Side-Chain Replacements in a Minibinder Against a SpoIIAA-like Protein

The starting design is a helical minibinder of 90 residues that lays its third and fourth helices against a SpoIIAA-like protein from Thermoflexibacter ruber. Nothing here comes from a binding experiment: every structure and every effect is computed.

Target sequence: MPIDFYLAEKIVLLPYMELLFENVAKTASIFFYPEADMGRLKLAGKIDTDDFKTAYDKLLEYAVEKKLHKGILDLTDLQYSPPLARAWLATNFAKRALKFLDKSPIIGIVKSQNAFQRLAASAVISSLGMLGSKIKIEFFETLAEAENWLKNQ

Starting binder sequence: MKKKKKQEKLMKEMLKIMEKLFKRLLGVDDDEEIRKDLKKLKKSKDPLDFFLVFLKYADRIEEAAGDNIEEYKEDFDKLEKLFEKAGKNN

In silico complex, binder last:
């Protein structure tokens, strides 16, 4: 009996979301959570620079169109991202996001299972904070934790 | 103020790990640019220099570690925590 109630509650609590974009290599996907009014960018595998830039540009386009200020950067399955792409993210993309979004972004980051990718992400994010970014950022071990945190923001 | 002394301690710990990684994986003795960048970090009062120098060499570190990347997991985990702390103090 208790396990049956737990499983039923867990199934009902799964968030509804829509796939908006997935690149051909399946290294980047963008989801929209209409009930929570938030987006999620998932990076996976070994993403190249052009696919990385395209995915983030698509994310910004959807965020502007849907007036989103809450998002998840899901790095759970990310194994590699190029240094030039990371540098572009911290400079070009960050400037455009702050210019074109109506509200300062609130971002939950789901850590990669890859230790080096976690370290690389921390360097990018810490650089953004020191360059005067007003982005509210928190790190999480799991997607569910990030989803729950953002719903309460 | 104690905030400045705490930041200096974090930067010394970051430098220790970055020097280890650079010496083991990048060939510091054979590359003047790497030596210049490490010298910059030894004199730095700004944690941003550490993040940017790491990002500059990150791809080379990952490639050089290759199949042995798990041997450096503890160093990566420690440096990640230090970067997070240094970034949040600003």
């Amino acid at each position: 009996m208790p396990i049956d109630f737990y499983l039923a509650e867990k199934i009902v609590l799964l968030p509804y979301m829509e796939l908006l974009f997935e690149n051909v290599a399946k290294t980047a996907s963008i989801f929209f959570y209409p009930e929570a009014d938030m987006g999620r960018l998932k990076l996976a595998g070994k993403i190249d620079t052009d696919d990385f830039k395209t995915a983030y540009d698509k994310l910004l386009e959807y965020a502007v169109e849907k007036k989103l200020h809450k998002g998840i950067l899901d790095l759970t399955d990310l194994q590699y991202s190029p240094p030039l792409a990371r540098a572009w993210l911290a400079t070009n993309f960050a400037k455009r996001a702050l210019k074109f979004l109506d509200k300062s972004p609130i971002i939950g980051i789901v850590k990669s299972q890859n230790a080096f990718q976690r370290l690389a992400a921390s360097a990018v994010i810490s650089s953004l904070g020191m360059l005067g970014s007003k982005i509210k950022i928190e790190f999480f071990e799991t997607l569910a934790e990030a989803e729950n945190w953002l719903k309460n923001q | 103020m104690k905030k400045k002394k705490k930041q200096e301690k974090l930067m010394k710990e970051m430098l220790k790990i970055m020097e280890k990684l650079f010496k083991r994986l990048l060939g510091v003795d054979d590359d003047e640019e790497i030596r210049k960048d490490l010298k910059k970090l030894k004199k730095s009062k700004d944690p941003l220099d550490f993040f940017l120098v790491f990002l500059k060499y990150a791809d080379r570190i990952e490639e050089a570690a290759g199949d042995n990347i798990e041997e450096y997991k503890e160093d990566f985990d420690k440096l990640e925590k230090l970067f997070e702390k240094a970034g949040k103090n600003n």

The binder sits mainly along the target's helical stretch from Ala115 to Met130. Binder Phe54 and Phe76 meet target Phe116 and Leu119, while binder Pro47, Leu48 and Phe51 gather around target Met130. On one flank, binder Asp59 and Glu62 reach target Tyr80; on the other, binder Asp77, Glu80 and Glu84 face target Lys111 and Arg118. Each design below is made from, and compared with, the best binder so far, called the parent sequence.

The first design combines Asp59→Glu, Phe76→Leu and Glu80→Val, and is predicted to hold the target far less firmly. In the parent, Asp59 hydrogen-bonds to target Tyr80, Phe76 lies against target Ala115, Phe116 and Leu119, and Glu80 forms salt bridges with target Lys111 and Arg118. The variant cannot be placed reliably, so its contacts are unknown. Losing the broad aromatic ring may be costly, but the three effects cannot be separated.

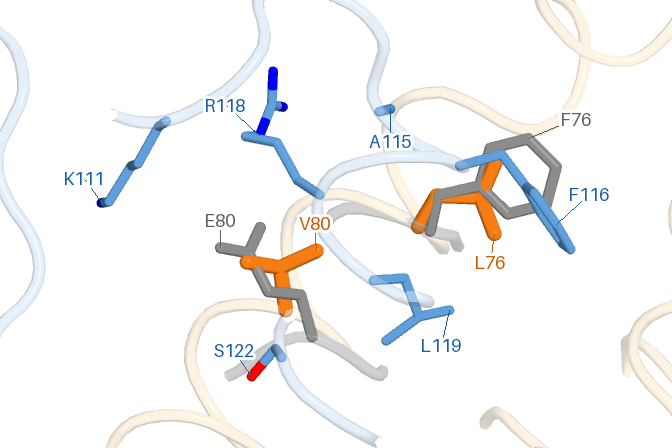
Glu80→Val and Phe76→Leu near target Lys111, Phe116, Arg118 and Leu119, with old side chains gray, new ones orange and target residues blue. Here and below, any dashes link polar atoms that lie close in one sampled model; the text goes by what most predictions agree on, which may be fewer bonds.

Compared with the parent sequence, the binder carrying Pro47→Ala shows essentially no change in predicted affinity. Alanine touches target Met130 just as proline does, so a small nonpolar side chain seems sufficient at this spot in helix 3.

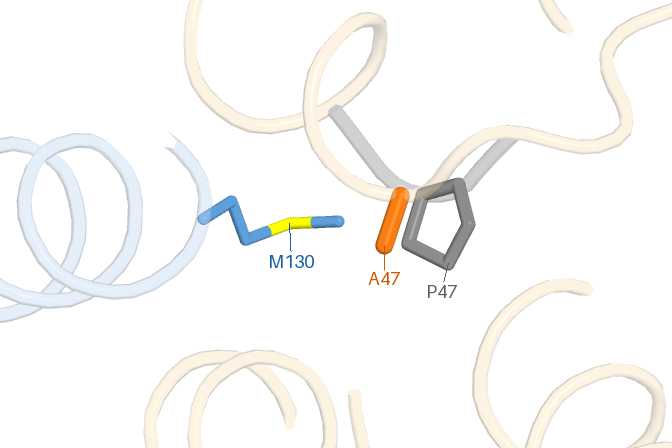
Pro47→Ala beside target Met130.

The Glu80→Ala variant ranks about level with the parent for predicted binding. Alanine gives up the salt bridges to target Lys111 and Arg118 and keeps only the contact with target Leu119. Exposed ion pairs often yield little net energy, because both partners must shed water to form them, and that may be the case here.

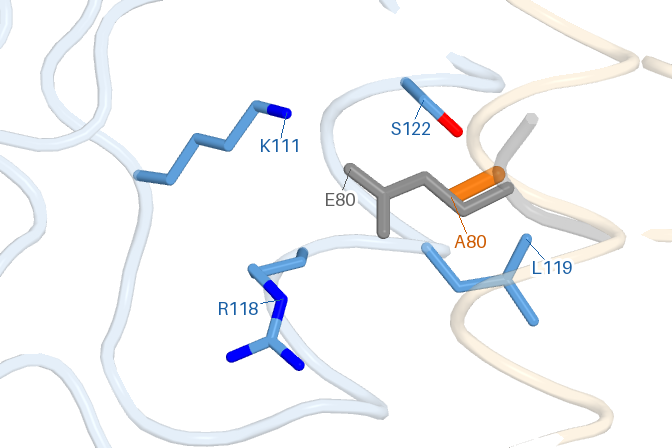
Glu80→Ala with target Lys111, Arg118, Leu119 and Ser122.

Glu80→Asp weakens predicted binding. The shorter acid still pairs with target Lys111 and gains a hydrogen bond to target Ser122, but loses its salt bridge to target Arg118. Elsewhere, binder Asp59 pairs with target Arg86. Since alanine does without either bridge at position 80, the lost pair is an unlikely explanation. Aspartate may instead hold its charge too near the nonpolar target Leu119, or suit the helix poorly.

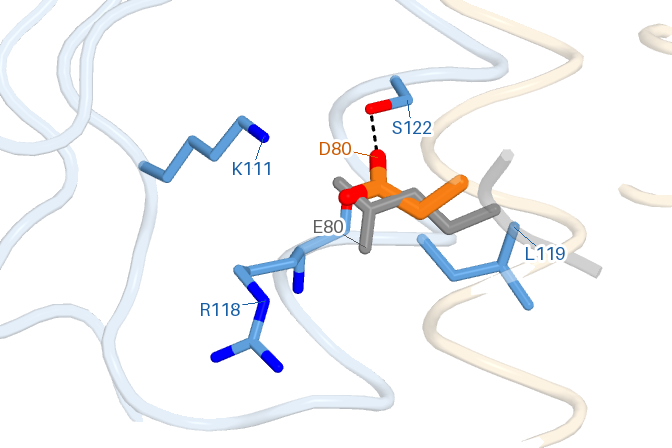
Glu80→Asp with target Lys111, Arg118, Leu119 and Ser122.

According to the prediction, Phe54→Tyr makes the binder much worse at holding the target. Phenylalanine nestles among target Phe116, Leu119 and Ala120, whereas tyrosine reaches only Leu119, and binder Ile61 also loses touch with target Phe116. The added hydroxyl probably finds neither room nor a hydrogen-bonding partner in this nonpolar site.

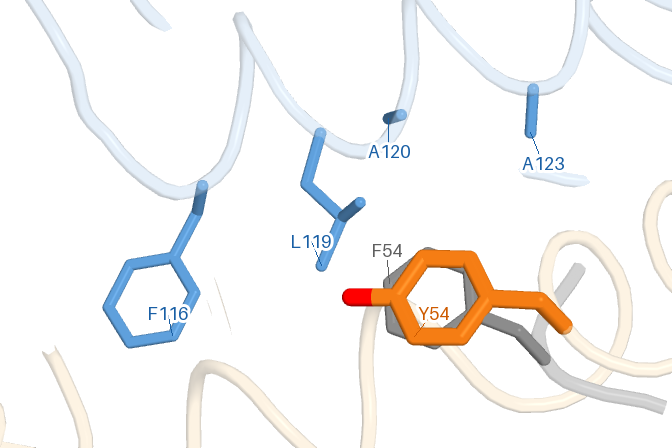
Phe54→Tyr among target Phe116, Leu119, Ala120 and Ala123.

The design with Phe54→Ile and Ala58→Met is predicted to bind worse than the parent. Isoleucine only grazes target Leu119 and Ala123. Methionine, one helical turn along, extends alanine's contact with target Phe116 to Leu119 and Ala120, while binder Glu62 loses its hydrogen bond to target Gln117. Methionine thus takes over the ring's former neighbors, yet the pair apparently fits less well.

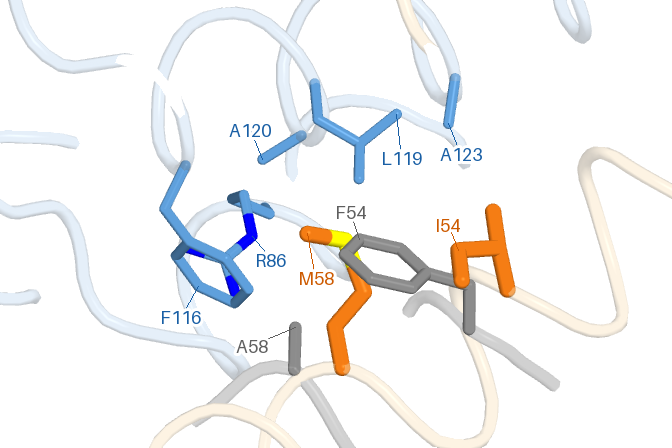
Ala58→Met and Phe54→Ile with target Phe116, Leu119, Ala120 and Ala123.

With Asp59→Lys and Glu62→Ala, the modelled binder holds the target far less firmly. Both positions lose contact with target Tyr80, and the hydrogen bonds from Asp59 to Tyr80 and from Glu62 to target Gln117 disappear. Lysine still touches target Pro83, and alanine target Phe116. Stripping this flank of its polar links may be responsible, as may a positive charge near target Arg86.

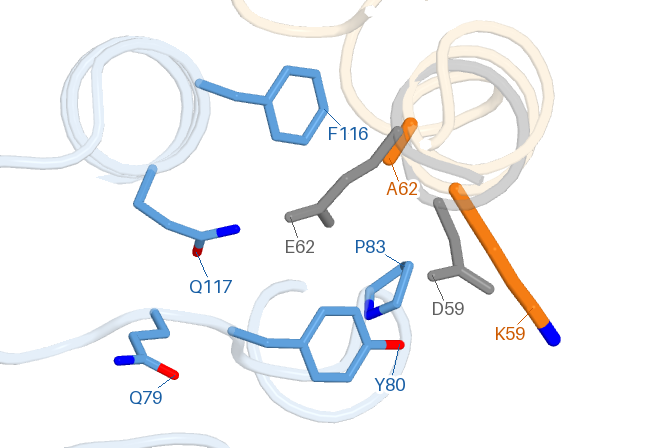
Glu62→Ala and Asp59→Lys with target Tyr80, Pro83, Phe116 and Gln117.

Relative to the parent, the binder carrying Lys4→Glu, Phe51→Ile and Asp77→Phe shows a gain in predicted affinity. Position 4, in helix 1, makes no lasting contact in either form. Position 51 shifts from target Ser126 and Met130 to Ala123, and position 77 trades a salt bridge with target Arg118 for nonpolar contact with Ala115. Binder Pro47 leaves target Met130, but binder Ala86 now touches it and Asn90 hydrogen-bonds to its backbone. Binder Glu80 gains a backbone hydrogen bond with target Ser122, and binder Lys73 no longer sits close to the like charge of Arg118. The binder seems to settle more comfortably, though no single replacement can take the credit. This design becomes the parent sequence.

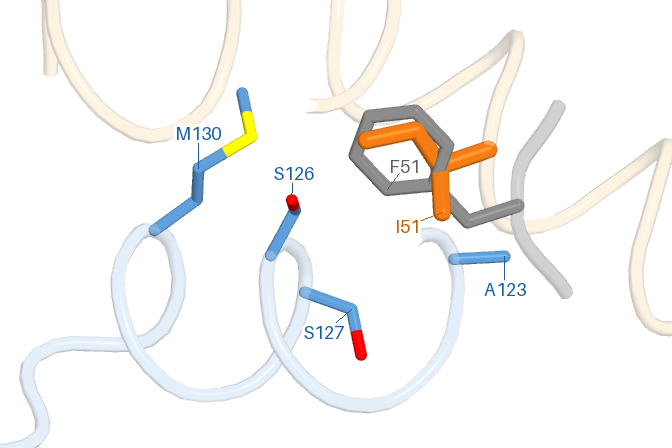
Phe51→Ile with target Ala123, Ser126, Ser127 and Met130.

The variant with Leu48→Ser, Leu55→Ala and Phe77→Glu ranks far below the new parent for predicted binding. Serine keeps target Met130 but loses Ser127 and Leu131, and alanine falls short of target Ala123 and Val124. Glutamate leaves target Ala115 and pairs with Arg118. The recently gained links from binder Glu80, Ala86 and Asn90 also vanish. The restored ion pair apparently cannot repay so much lost nonpolar surface.

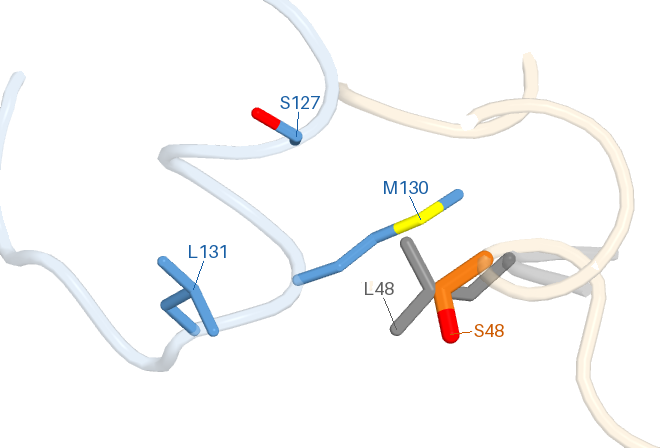
Leu48→Ser with target Ser127, Met130 and Leu131.

Asp59→Gly improves predicted binding. In this parent, the aspartate no longer hydrogen-bonds to target Tyr80 and simply rests against Pro83; glycine only brushes target Pro83 and Arg86. The contacts do not explain the gain, although removing an acid with no bonding partner might spare the cost of partly burying it. Gly59 is carried forward.

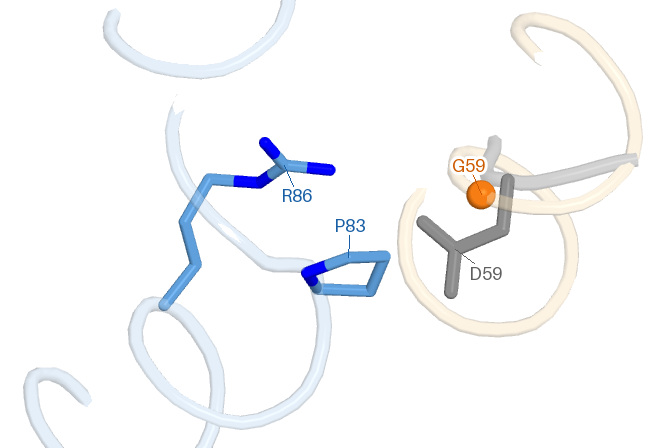
Asp59→Gly near target Pro83 and Arg86.

By prediction, Phe77→Leu, Phe83→Leu and Glu84→Arg together make the binder worse at holding the target. The leucines keep the nonpolar partners of the rings, target Ala115 for position 77 and Leu119 and Ala123 for position 83, but the backbone hydrogen bond between position 83 and target Ser126 is lost. Arginine still touches target Phe139, yet sets a positive charge beside target Lys111, where glutamate forms a salt bridge. Binder Glu80 also loses its pairing with target Arg118. Repulsion and smaller side chains are both plausible causes.

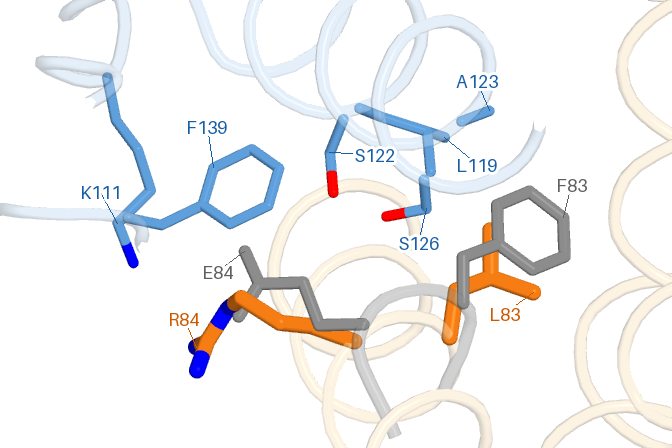
Glu84→Arg and Phe83→Leu with target Lys111, Leu119, Ala123, Ser126 and Phe139.

The design with Glu80→Ala and Gly87→Met is predicted to bind better than the parent. Alanine surrenders the salt bridges but stays against target Arg118 and Leu119, while binder Glu84 gains a hydrogen bond to target Ser122. Where glycine scarcely reaches target Ser126 and Met130, methionine lies against both and extends to Gly129 and the strand residues Ile137 and Phe139. Since Ala80 alone is neutral in the starting design, filling this largely nonpolar space is the likelier source of the gain, though Met87 is never tested alone. Both replacements enter the parent sequence.

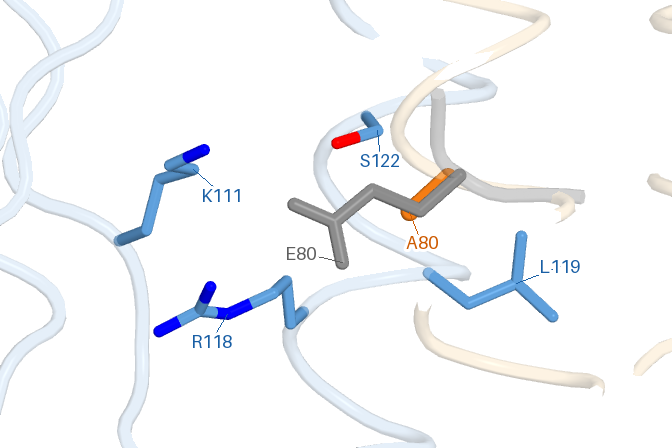
Glu80→Ala with target Lys111, Arg118, Leu119 and Ser122.

With Pro47→Val, the binder is expected to hold the target about as firmly as before. Proline touches target Met130 again in this parent, and valine does the same. As with alanine, the exact shape seems to matter little, and proline stays.

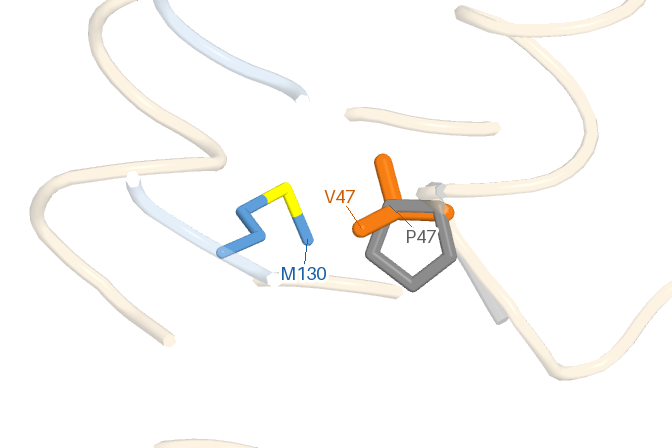
Pro47→Val beside target Met130.

Against the parent, the binder carrying Ala80→Met and Met87→Ile shows a large loss of predicted affinity. No dependable arrangement of the complex emerges, so only the old contacts can guide interpretation. A long side chain at 80 may crowd target Arg118 and Leu119, while the shorter, branched isoleucine may fail to reach target Ile137 and Phe139.

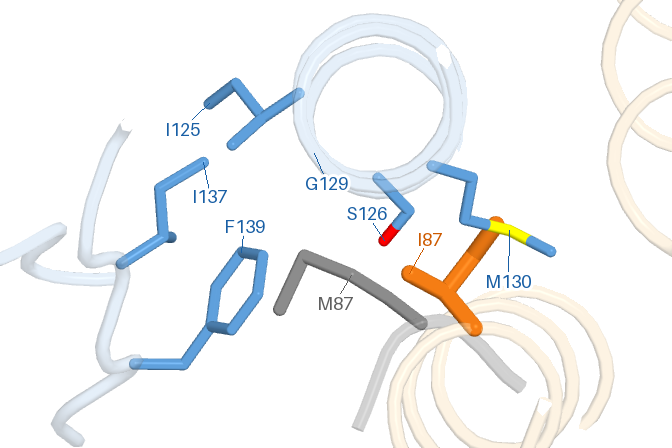
Met87→Ile, laid onto the parent's pose, with target Ser126, Gly129, Met130, Ile137 and Phe139.

The variant with Ile69→Glu and Glu84→Asp ranks far lower for predicted binding. Isoleucine lies against target Phe116, whereas glutamate merely skims target Asn114. Aspartate, one methylene shorter than Glu84, keeps none of its contacts with target Lys111, Ser122 and Phe139. Binder Leu48 and Lys73 lose contacts too, suggesting a wider loosening that could stem from either replacement.

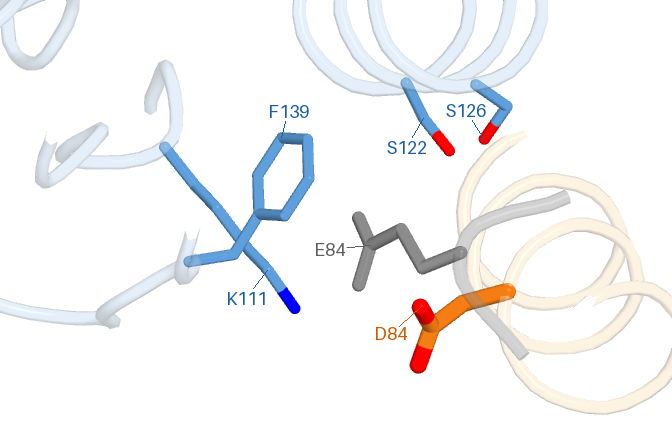
Glu84→Asp with target Lys111, Ser122, Ser126 and Phe139.

Asn68→Glu has no appreciable effect on predicted binding. Neither side chain makes lasting contact with the target from this binder loop, which probably explains the indifference, and asparagine is retained.

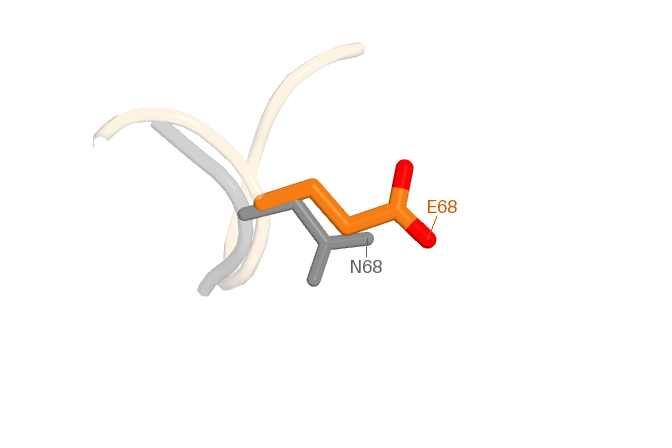
Asn68→Glu, with no target residue near enough to be drawn.

The best design overall carries Lys4→Glu, Phe51→Ile, Asp59→Gly, Asp77→Phe, Glu80→Ala and Gly87→Met. It is predicted to bind far better than the starting design, with a confidently modelled interface.

Final binder sequence: MKKEKKQEKLMKEMLKIMEKLFKRLLGVDDDEEIRKDLKKLKKSKDPLDFILVFLKYAGRIEEAAGDNIEEYKEDFFKLAKLFEKAMKNN

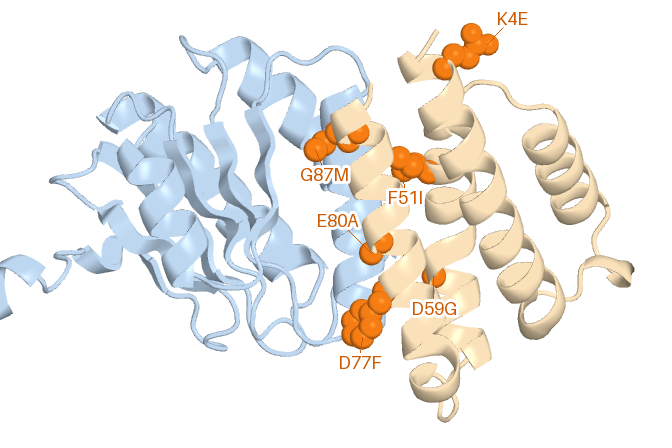
The whole final complex, with the target pale blue, the binder pale orange and side chains that differ from the start shown as orange spheres.

The predictions favor a binder that covers the target's helical stretch with closely fitted nonpolar side chains. Phenylalanine is preferred at binder position 54, against target Phe116 and Leu119. The best design surrounds it with phenylalanines at 76, 77 and 83 and aliphatic residues at 48, 51, 55 and 69, and reaches target Ile137 and Phe139 with methionine at 87; the evidence for these comes from combined replacements. On the flanks, the predictions favor glutamates long enough to meet their partners, at 62 for target Gln117 and at 84 for target Lys111 and Ser122. Glycine suits 59, alanine suffices at 80, and positions 47 and 68 tolerate the changes tried.

The predictions disfavor tyrosine at 54 and aspartate at 80. Less certainly, they argue against shrinking the large nonpolar side chains, placing positive charge near target Lys111 or Arg86, and giving up nonpolar contact for a salt bridge to target Arg118.